# An antibody Fv against a cyanobacterial YcfA-like protein

The target, a YcfA-like protein from Cyanobacteriota: MTKLTKLVKRFLSEPSELRFSEVYSLLNAFGYQEIRSSGSHHIFRNAQGQNLVVPKTGGKMVKRTYIKQIVYFLELEKWYAEHQDET

The starting Fv: VH: QVQLQQSGPRLVRPSQTLSLTCAISGDSVSSEFVDWSWIRQSPSRGLEWLGRTILIDGWDNYYAVSVKSRITVNPDTSRNQFTLQLNSVTPEDTALYYCARARPRRRNGPLDEYWGQGTLVTVSS VL: QSALTQPASVSGSPGQSITISCTGTSSNIGFYDFVSWYQQHPDKAPKVLLYDVSNRPSGVSSRFSGSKSGNTASLTISGLQAEDQADYHCSSYENDTISVFGGGTKLTVL

Modelled complex:
């Protein structure tokens, strides 16, 4: 299982929180780069101009509600099913 | 084929509570990631987003700052509807009230948004 | 004041292009790329024309286009037609949980 596939599996478990660095790495792997931030809010954008807002809590964590939104938006369940055969 | 049917009073007295209902067909109020919102419209202020309820990690409610102290938006799973309660109304709360359903789009998915027919509510003595 | 600023009215002739502006602040339009535009005919609920600044839902004519620069979003309607006569509203996130609307613009087609 690749590092990305393991990270996606962690998101699919929908934990109470993940480190912002883990969210950043996942979003970067899916072509999203941070383009702006203000306070706890971080804006990510892909080459197609699609945006995600990631609020950071306690200076370093991302809460479950936003983890679930990322799983939903990126269709990570579908992605994981398609990539299991390669690991 | 999602449809939103609004109901509620057309006349409310000052200081009373305004209560409106939005009945849902073609979907469940308990659907995840669905934004169940109330918006109002008046000639003086145009469209004004009031608040919403959404099921993601449990039910979350979000309200406009201007009404936050007076508003409640609740799902009603037994009747498959959601409600607006606005306390302590004044004539400035006179407006056309809309309910709306929006599902945040997926990266490759379509926009999914429906509005009710509108309910004109007058607040006066 | 949470409203975004739109001109109260604009007008144009059939076949022309017109632009409707929607001006906010660095905390809403300037920060977020979540601007929507709505068309509203008399006695009807608003209908989404554009979302995420420039994206058209299925079934919306390519005559409708959107853009953003700084704190101002713009709706452009090209090849103006009589049925475009309506009210136009913009909206933006004020933060990740709260939305705001503009005051609306009445478009008259002469």
């Amino acid at each position: 299982m690749t590092k990305l596939t393991k990270l996606v599996k962690r998101f699919l478990s929908e934990p109470s929180e993940l480190r912002f660095s883990e969210v950043y790495s996942l979003l970067n792997a899916f072509g999203y780069q941070e383009i702006r931030s203000s306070g706890s809010h971080h804006i990510f954008r892909n080459a197609q101009g699609q945006n995600l807002v990631v609020p950071k809590t306690g200076g370093k964590m991302v809460k479950r509600t936003y983890i679930k939104q990322i799983v939903y938006f990126l269709e990570l369940e579908k992605w994981y099913a398609e990539h299991q055969d390669e690991t | 084929q999602v449809q939103l049917q609004q109901s509620g009073p057309r006349l409310v007295r000052p200081s009373q509570t305004l209560s409106l209902t939005c009945a849902i067909s073609g979907d469940s109020v308990s659907s995840e990631f669905v934004d169940w919102s109330w918006i109002r419209q008046s000639p003086s202020r145009g469209l004004e987003w009031l608040g919403r309820t959404i099921l993601i990690d449990g039910w979350d409610n979000y309200y406009a700052v201007s009404v936050k102290s007076r508003i409640t938006v609740n799902p009603d799973t037994s009747r498959n509807q959601f409600t607006l309660q606005l306390n302590s109304v004044t004539p400035e709360d006179t407006a056309l009230y809309y309910c709306a359903r929006a599902r945040p789009r997926r990266r490759n998915g379509p926009l999914d948004e429906y509005w009710g027919q509108g309910t004109l509510v007058t607040v006066s003595s | 004041q949470s409203a975004l600023t739109q001109p109260a009215s604009v007008s144009g002739s059939p076949g022309q292009s017109i632009t409707i502006s929607c001006t906010g602040t660095s905390s809403n339009i300037g920060f977020y790329d979540f601007v929507s535009w709505y068309q509203q005919h008399p006695d009807k609920a608003p209908k989404v024309l554009l979302y995420d600044v420039s994206n058209r839902p299925s079934g919306v004519s390519s005559r409708f286009s959107g853009s953003k620069s700084g704190n101002t979003a713009s709706l452009t309607i090209s090849g103006l037609q009589a049925e475009d006569q309506a009210d136009y509203h913009c909206s933006s996130y004020e933060n990740d949980t709260i939305s705001v609307f503009g005051g609306g613009t009445k478009l008259t087609v002469l």

The site had two faces. The binder's heavy chain (HC) lay mainly along a target helix, touching Arg64, Lys68, Gln69, Tyr72 and Phe73. Its light chain (LC) covered target strands bearing Arg36, His41, Ile43, Arg45, Asn51 and Val53. Numbering is sequential along each chain and follows no antibody scheme.

Every verdict on binding came from a prediction, and the structures too were computed rather than measured. Each trial compared one mutation with the baseline, the best design up to that point.

## The LC loops on the strands

In trial 1, LC p.Asn55Leu had a positive predicted effect and entered the baseline. This CDR-L2 asparagine had made no steady contact, whereas leucine rested against target Gln50, probably giving the edge of the site useful nonpolar cover. New hydrogen bonds formed elsewhere to target Asn51 and Glu75, while one to Tyr66 was lost.

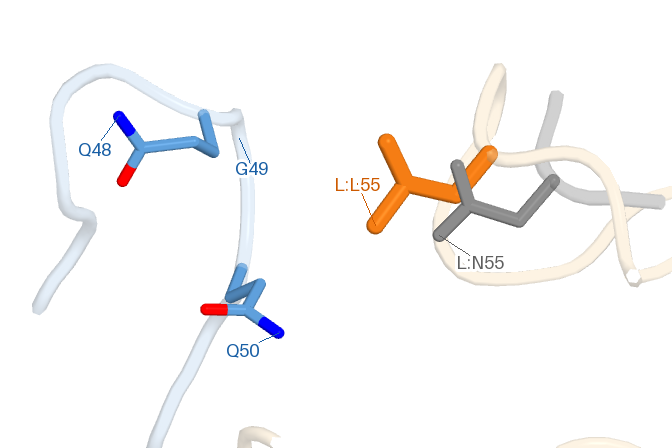
LC p.Asn55Leu near target Gln48, Gly49 and Gln50, with the old side chain gray, the new one orange and target residues blue. In every panel, a dashed line is a polar contact in that particular model; a bond that most other predictions lack is treated as absent in the text.

Trial 2 tested LC p.Phe31Asp, and the predicted effect was negative. The CDR-L1 ring had spread across target Arg36, Ser37, Ser38, His41 and Ile43. Aspartate reached only Arg36 and Ser38, and its new hydrogen bond to Ser38 apparently could not repay the lost packing.

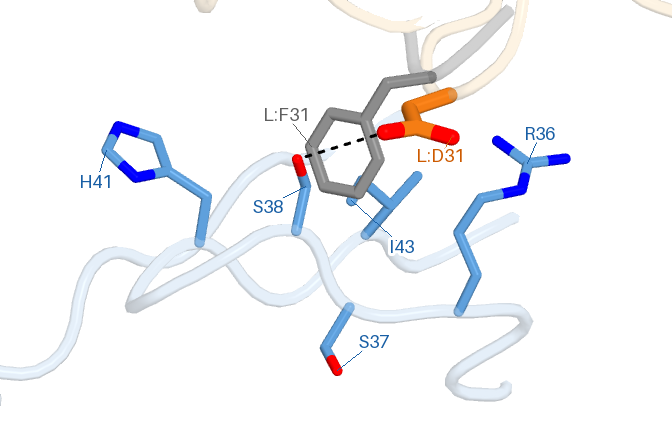
LC p.Phe31Asp with target Arg36, Ser38, His41 and Ile43.

## CDR-H3 and the LC aspartates

HC p.Arg105Pro, in trial 3, was positive in predicted effect and was carried forward. Arginine had hydrogen-bonded to the backbone of target Asn51; proline only grazed target Phe73. However, HC Arg103 and Pro104 gained contacts with target Tyr72, and LC Asp52 now bonded to the Asn51 backbone. Proline restricts the backbone, so it may have helped by shaping CDR-H3.

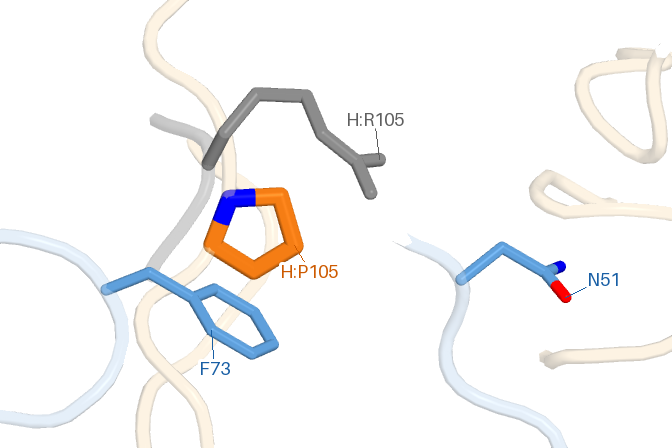
HC p.Arg105Pro with target Asn51 and Phe73.

The predicted effect of HC p.Arg107Ile in trial 4 was negative. Arginine had leaned on target Phe73 while its backbone bonded to Gln50 and Phe73. Isoleucine touched target Leu52 and Phe73, but both bonds disappeared and the pose shifted. The side chain seemed to determine where the backbone could sit.

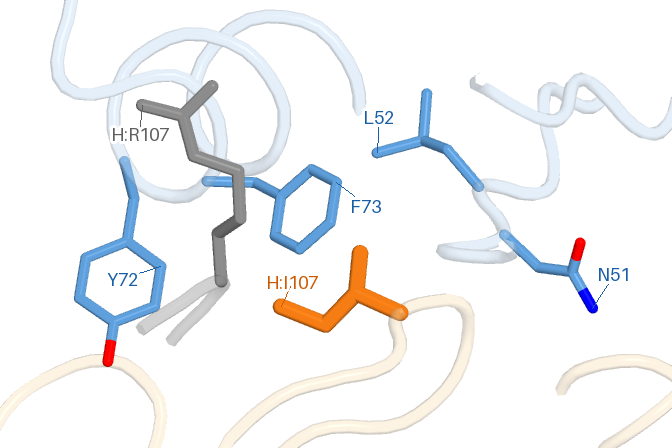
HC p.Arg107Ile near target Leu52 and Phe73, with the old binder overlaid on the new pose.

Trial 5, LC p.Asp52Ile, also gave a negative prediction. The CDR-L2 aspartate had accepted a hydrogen bond from the backbone of target Asn51, which a hydrocarbon side chain cannot do. Isoleucine found no lasting contact, the binder moved, and HC Arg107 lost its backbone bonds.

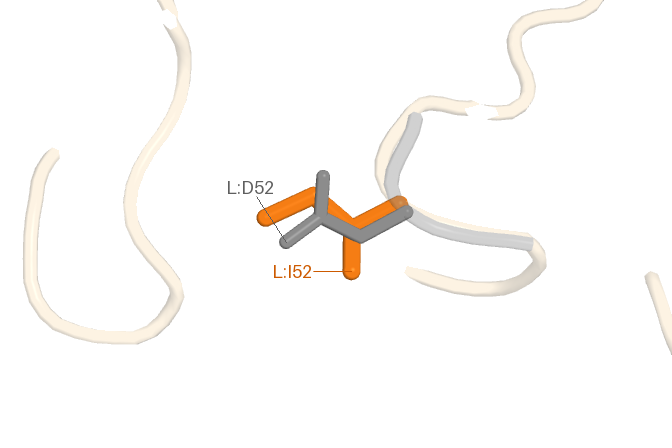
LC p.Asp52Ile, with the old binder overlaid on the new pose and no target residue near enough to draw.

In trial 6, LC p.Asp33Glu was predicted to be neutral and was not kept. Both acids formed salt bridges from CDR-L1 to target Arg36 and Arg45, and both bonded through their backbone to Asn51. The longer glutamate also reached target Ile35, with no evident benefit.

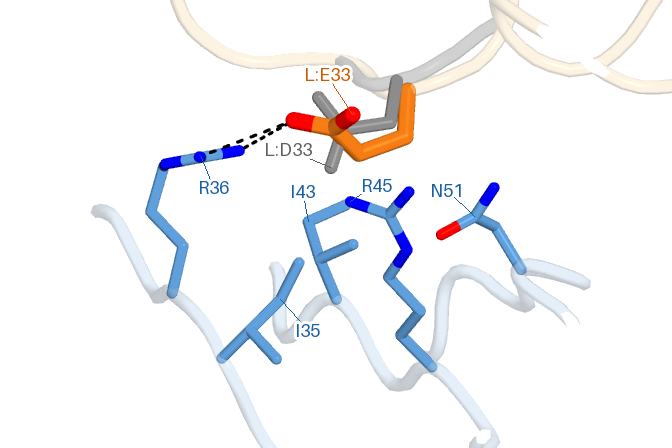
LC p.Asp33Glu with target Ile35, Arg36, Arg45 and Asn51.

HC p.Arg107Tyr had a strongly negative predicted effect in trial 7. Like isoleucine, tyrosine lay against target Leu52 and Phe73 without arginine's backbone bonds. The pose changed, and HC Asp57 lost its packing against target Arg64 and Thr65. Accommodating the rigid ring may have disturbed the hold on that end of the helix.

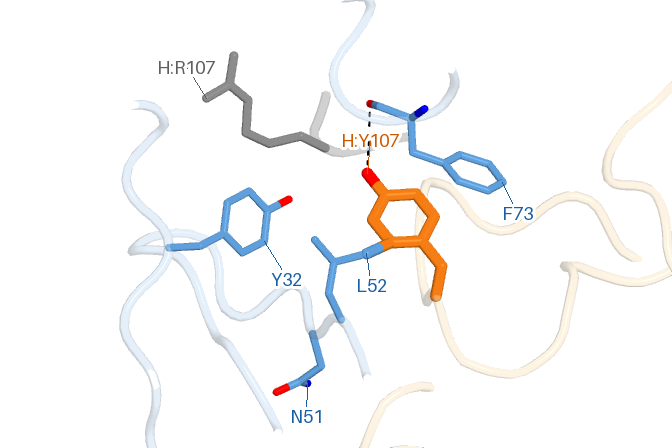
HC p.Arg107Tyr near target Tyr32, Leu52 and Phe73, with the old binder overlaid on the new pose.

Trial 8 introduced LC p.Asp33Tyr, with no appreciable predicted effect, so the baseline stood. The salt bridges to target Arg36 and Arg45 vanished, but tyrosine packed against Ile35, Arg45 and Asn51 and kept the backbone bond to Asn51. Packing plausibly compensated for charge pairing.

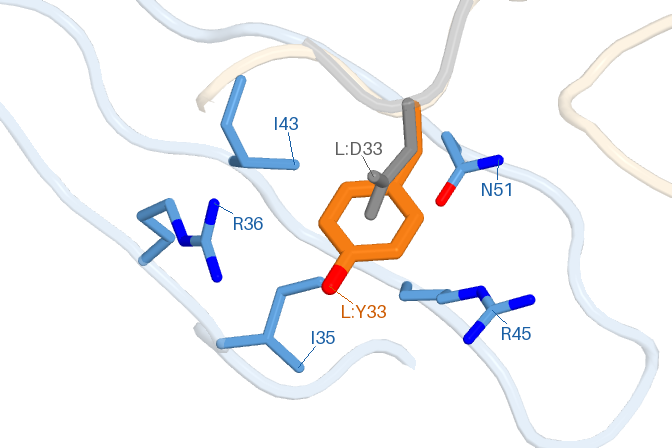
LC p.Asp33Tyr with target Ile35, Arg36, Arg45 and Asn51.

For HC p.Arg106Tyr, trial 9 predicted a large negative effect. Arginine had lain along target Tyr72 and Glu75, donating a hydrogen bond to the Tyr72 backbone. In a shifted pose, tyrosine went instead to target Val53, Tyr66 and Gln69, and HC Arg103 and Pro104 lost their Tyr72 contacts.

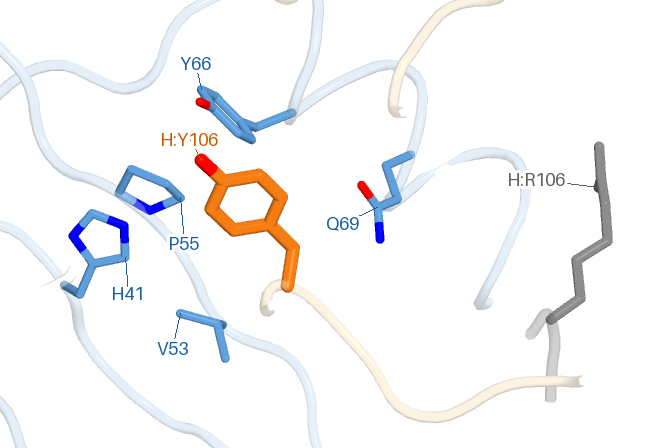
HC p.Arg106Tyr near target Val53, Tyr66 and Gln69, with the old binder overlaid on the new pose.

Trial 10, HC p.Arg106Met, was likewise strongly negative in the prediction. Methionine left target Tyr72 and Glu75 for Val53, Tyr66, Gln69, Ile70 and Phe73, and the same HC neighbours let go of Tyr72. Since a ring and a flexible chain fared alike, arginine's charged, hydrogen-bonding tip probably helped organize the loop in a way that extensive new packing could not replace.

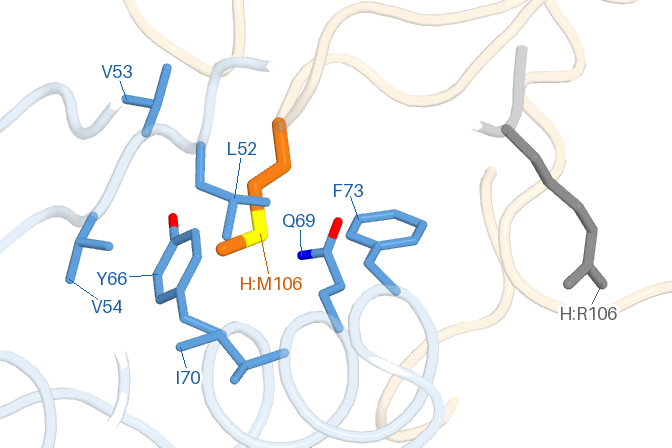
HC p.Arg106Met near target Val53, Ile70 and Phe73, with the old binder overlaid on the new pose.

LC p.Asp52Thr produced a negative predicted effect in trial 11. Threonine merely brushed target Gly49 and Asn51, without aspartate's bond to the Asn51 backbone, and LC Leu55 came away from target Gln50. Taken with the isoleucine result, this suggested a need for a well-placed acceptor, which polarity alone did not meet.

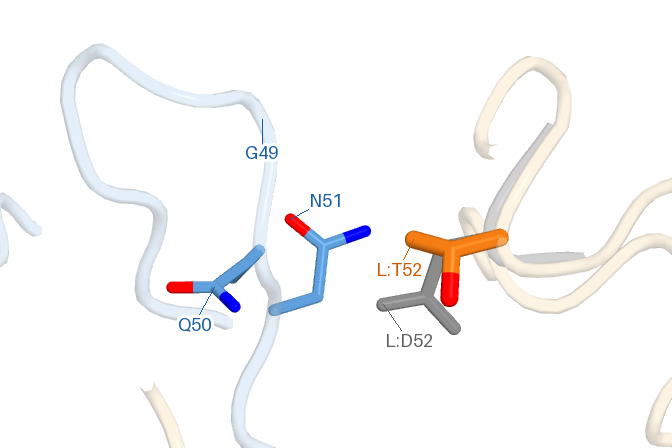
LC p.Asp52Thr with target Gly49, Gln50 and Asn51.

## The helix face and CDR-L1

In trial 12, HC p.Arg103Val left the prediction essentially unchanged and was not adopted. Arginine had packed against target Tyr72, which valine scarcely reached. That particular CDR-H3 contact therefore seemed dispensable.

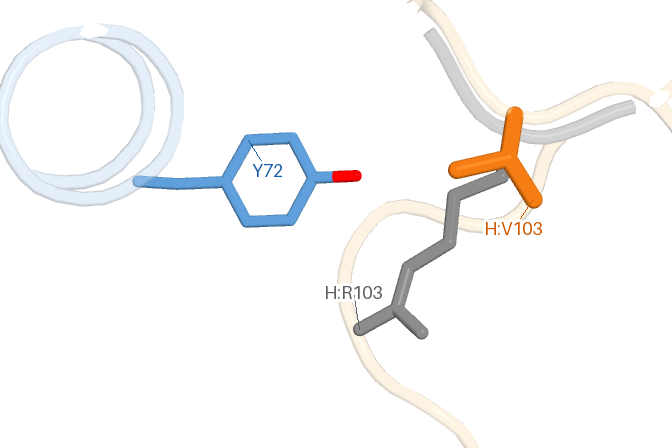
HC p.Arg103Val with target Tyr72.

The prediction for LC p.Phe31His in trial 13 was negative. Histidine retained the backbone bond to target Arg36 and contact with Ser38 and Ile43, but no longer packed against Arg36, Ser37 or His41. As with aspartate, a smaller, more polar residue appeared to cover too little of this patch.

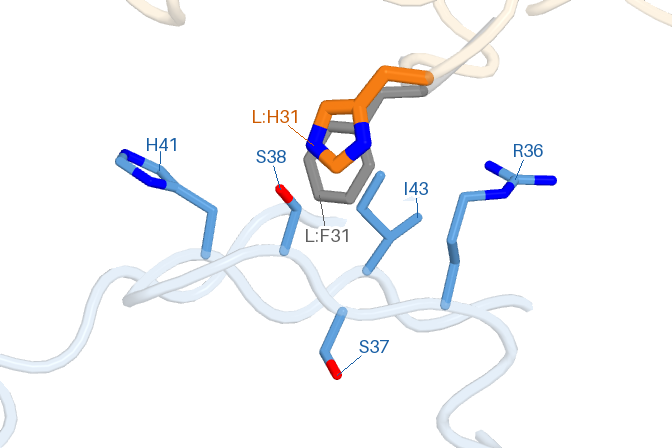
LC p.Phe31His with target Arg36, Ser38, His41 and Ile43.

Trial 14 tested HC p.Pro104Leu, whose positive predicted effect made it part of the baseline. Leucine preserved proline's backbone bond to target Tyr72 and added packing against Gln69. The gain probably came from extending a nonpolar side chain from CDR-H3 to the helix while leaving the other contacts in place.

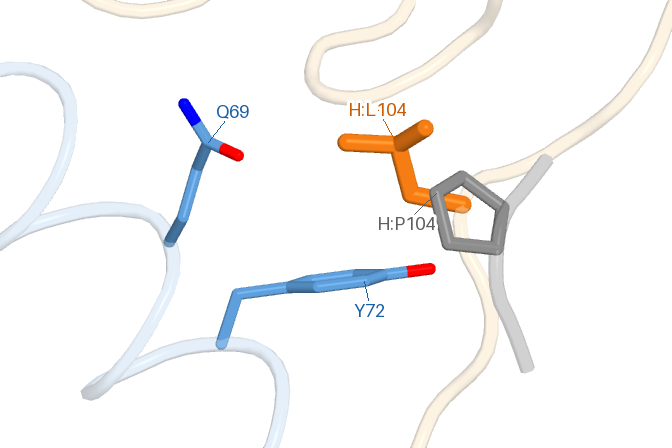
HC p.Pro104Leu with target Gln69 and Tyr72.

With HC p.Phe33Gly, in trial 15, the predicted effect was strongly negative. The CDR-H1 ring had covered target Lys68, Gln69 and Tyr72. The glycine variant could not be placed reliably, so its contacts were unknown; loss of an aromatic anchor and a looser loop were both plausible causes.

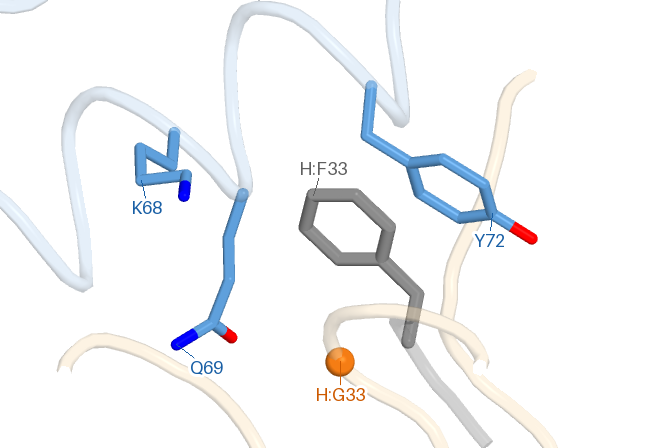
HC p.Phe33Gly near target Lys68, Gln69 and Tyr72, with the variant overlaid on the earlier pose.

Trial 16 repeated LC p.Asp33Tyr on the newer baseline; the predicted effect was again neutral, and aspartate stayed. Tyrosine once more exchanged the salt bridges for packing against target Ile35, Arg45 and Asn51. A backbone bond to target Arg36 passed from LC Phe31 to LC Gly30, as it had in trial 8.

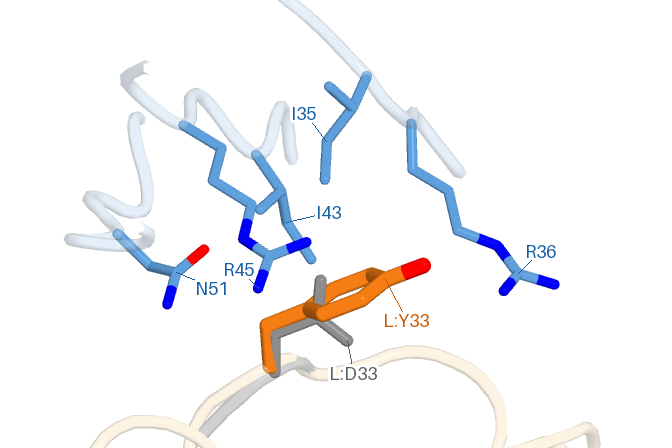
LC p.Asp33Tyr beside target Ile35, Arg36, Arg45 and Asn51.

## The whole interface

The best design overall: VH: QVQLQQSGPRLVRPSQTLSLTCAISGDSVSSEFVDWSWIRQSPSRGLEWLGRTILIDGWDNYYAVSVKSRITVNPDTSRNQFTLQLNSVTPEDTALYYCARARLPRRNGPLDEYWGQGTLVTVSS VL: QSALTQPASVSGSPGQSITISCTGTSSNIGFYDFVSWYQQHPDKAPKVLLYDVSLRPSGVSSRFSGSKSGNTASLTISGLQAEDQADYHCSSYENDTISVFGGGTKLTVL

It combined LC p.Asn55Leu + HC p.Arg105Pro + HC p.Pro104Leu. Its predicted binding was far better than that of the starting Fv, and its interface was modelled with confidence.

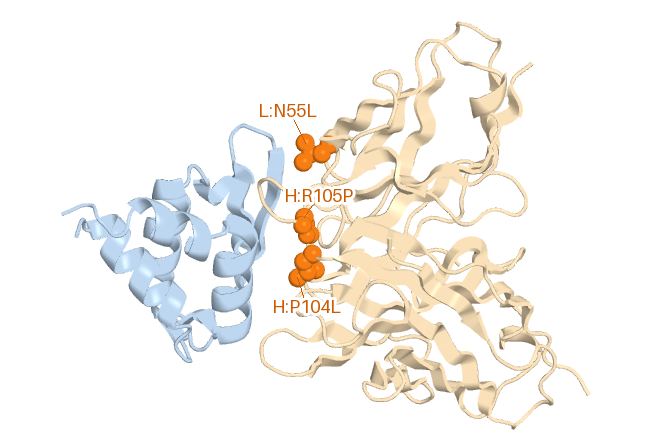
The final complex, with the target pale blue, the binder pale orange and side chains that differ from the start as orange spheres.

On the helix, the predictions favored an aromatic ring at HC 33 over target Lys68, Gln69 and Tyr72, with leucine at HC 104 and proline at HC 105. They also favored arginine at HC 106 and 107, beside target Tyr72, Phe73 and Glu75, while HC 103 tolerated valine. HC Glu32 and Asp57 paired with target Lys68 and Arg64, and HC Ile56 packed nearby, but these three went untested.

On the strands, the preferred residues were phenylalanine at LC 31 for broad cover, aspartate at LC 52 to bond with the backbone of target Asn51, and leucine at LC 55 against target Gly49 and Gln50. LC 33 accepted either acid or tyrosine, all of which kept its backbone bond to Asn51.

The predictions argued against shrinking HC Phe33 or LC Phe31, removing the carboxylate of LC Asp52, or trading HC Arg106 or Arg107 for hydrophobic or aromatic side chains. They favored added packing where the existing backbone hydrogen bonds and the seating of CDR-H3 survived.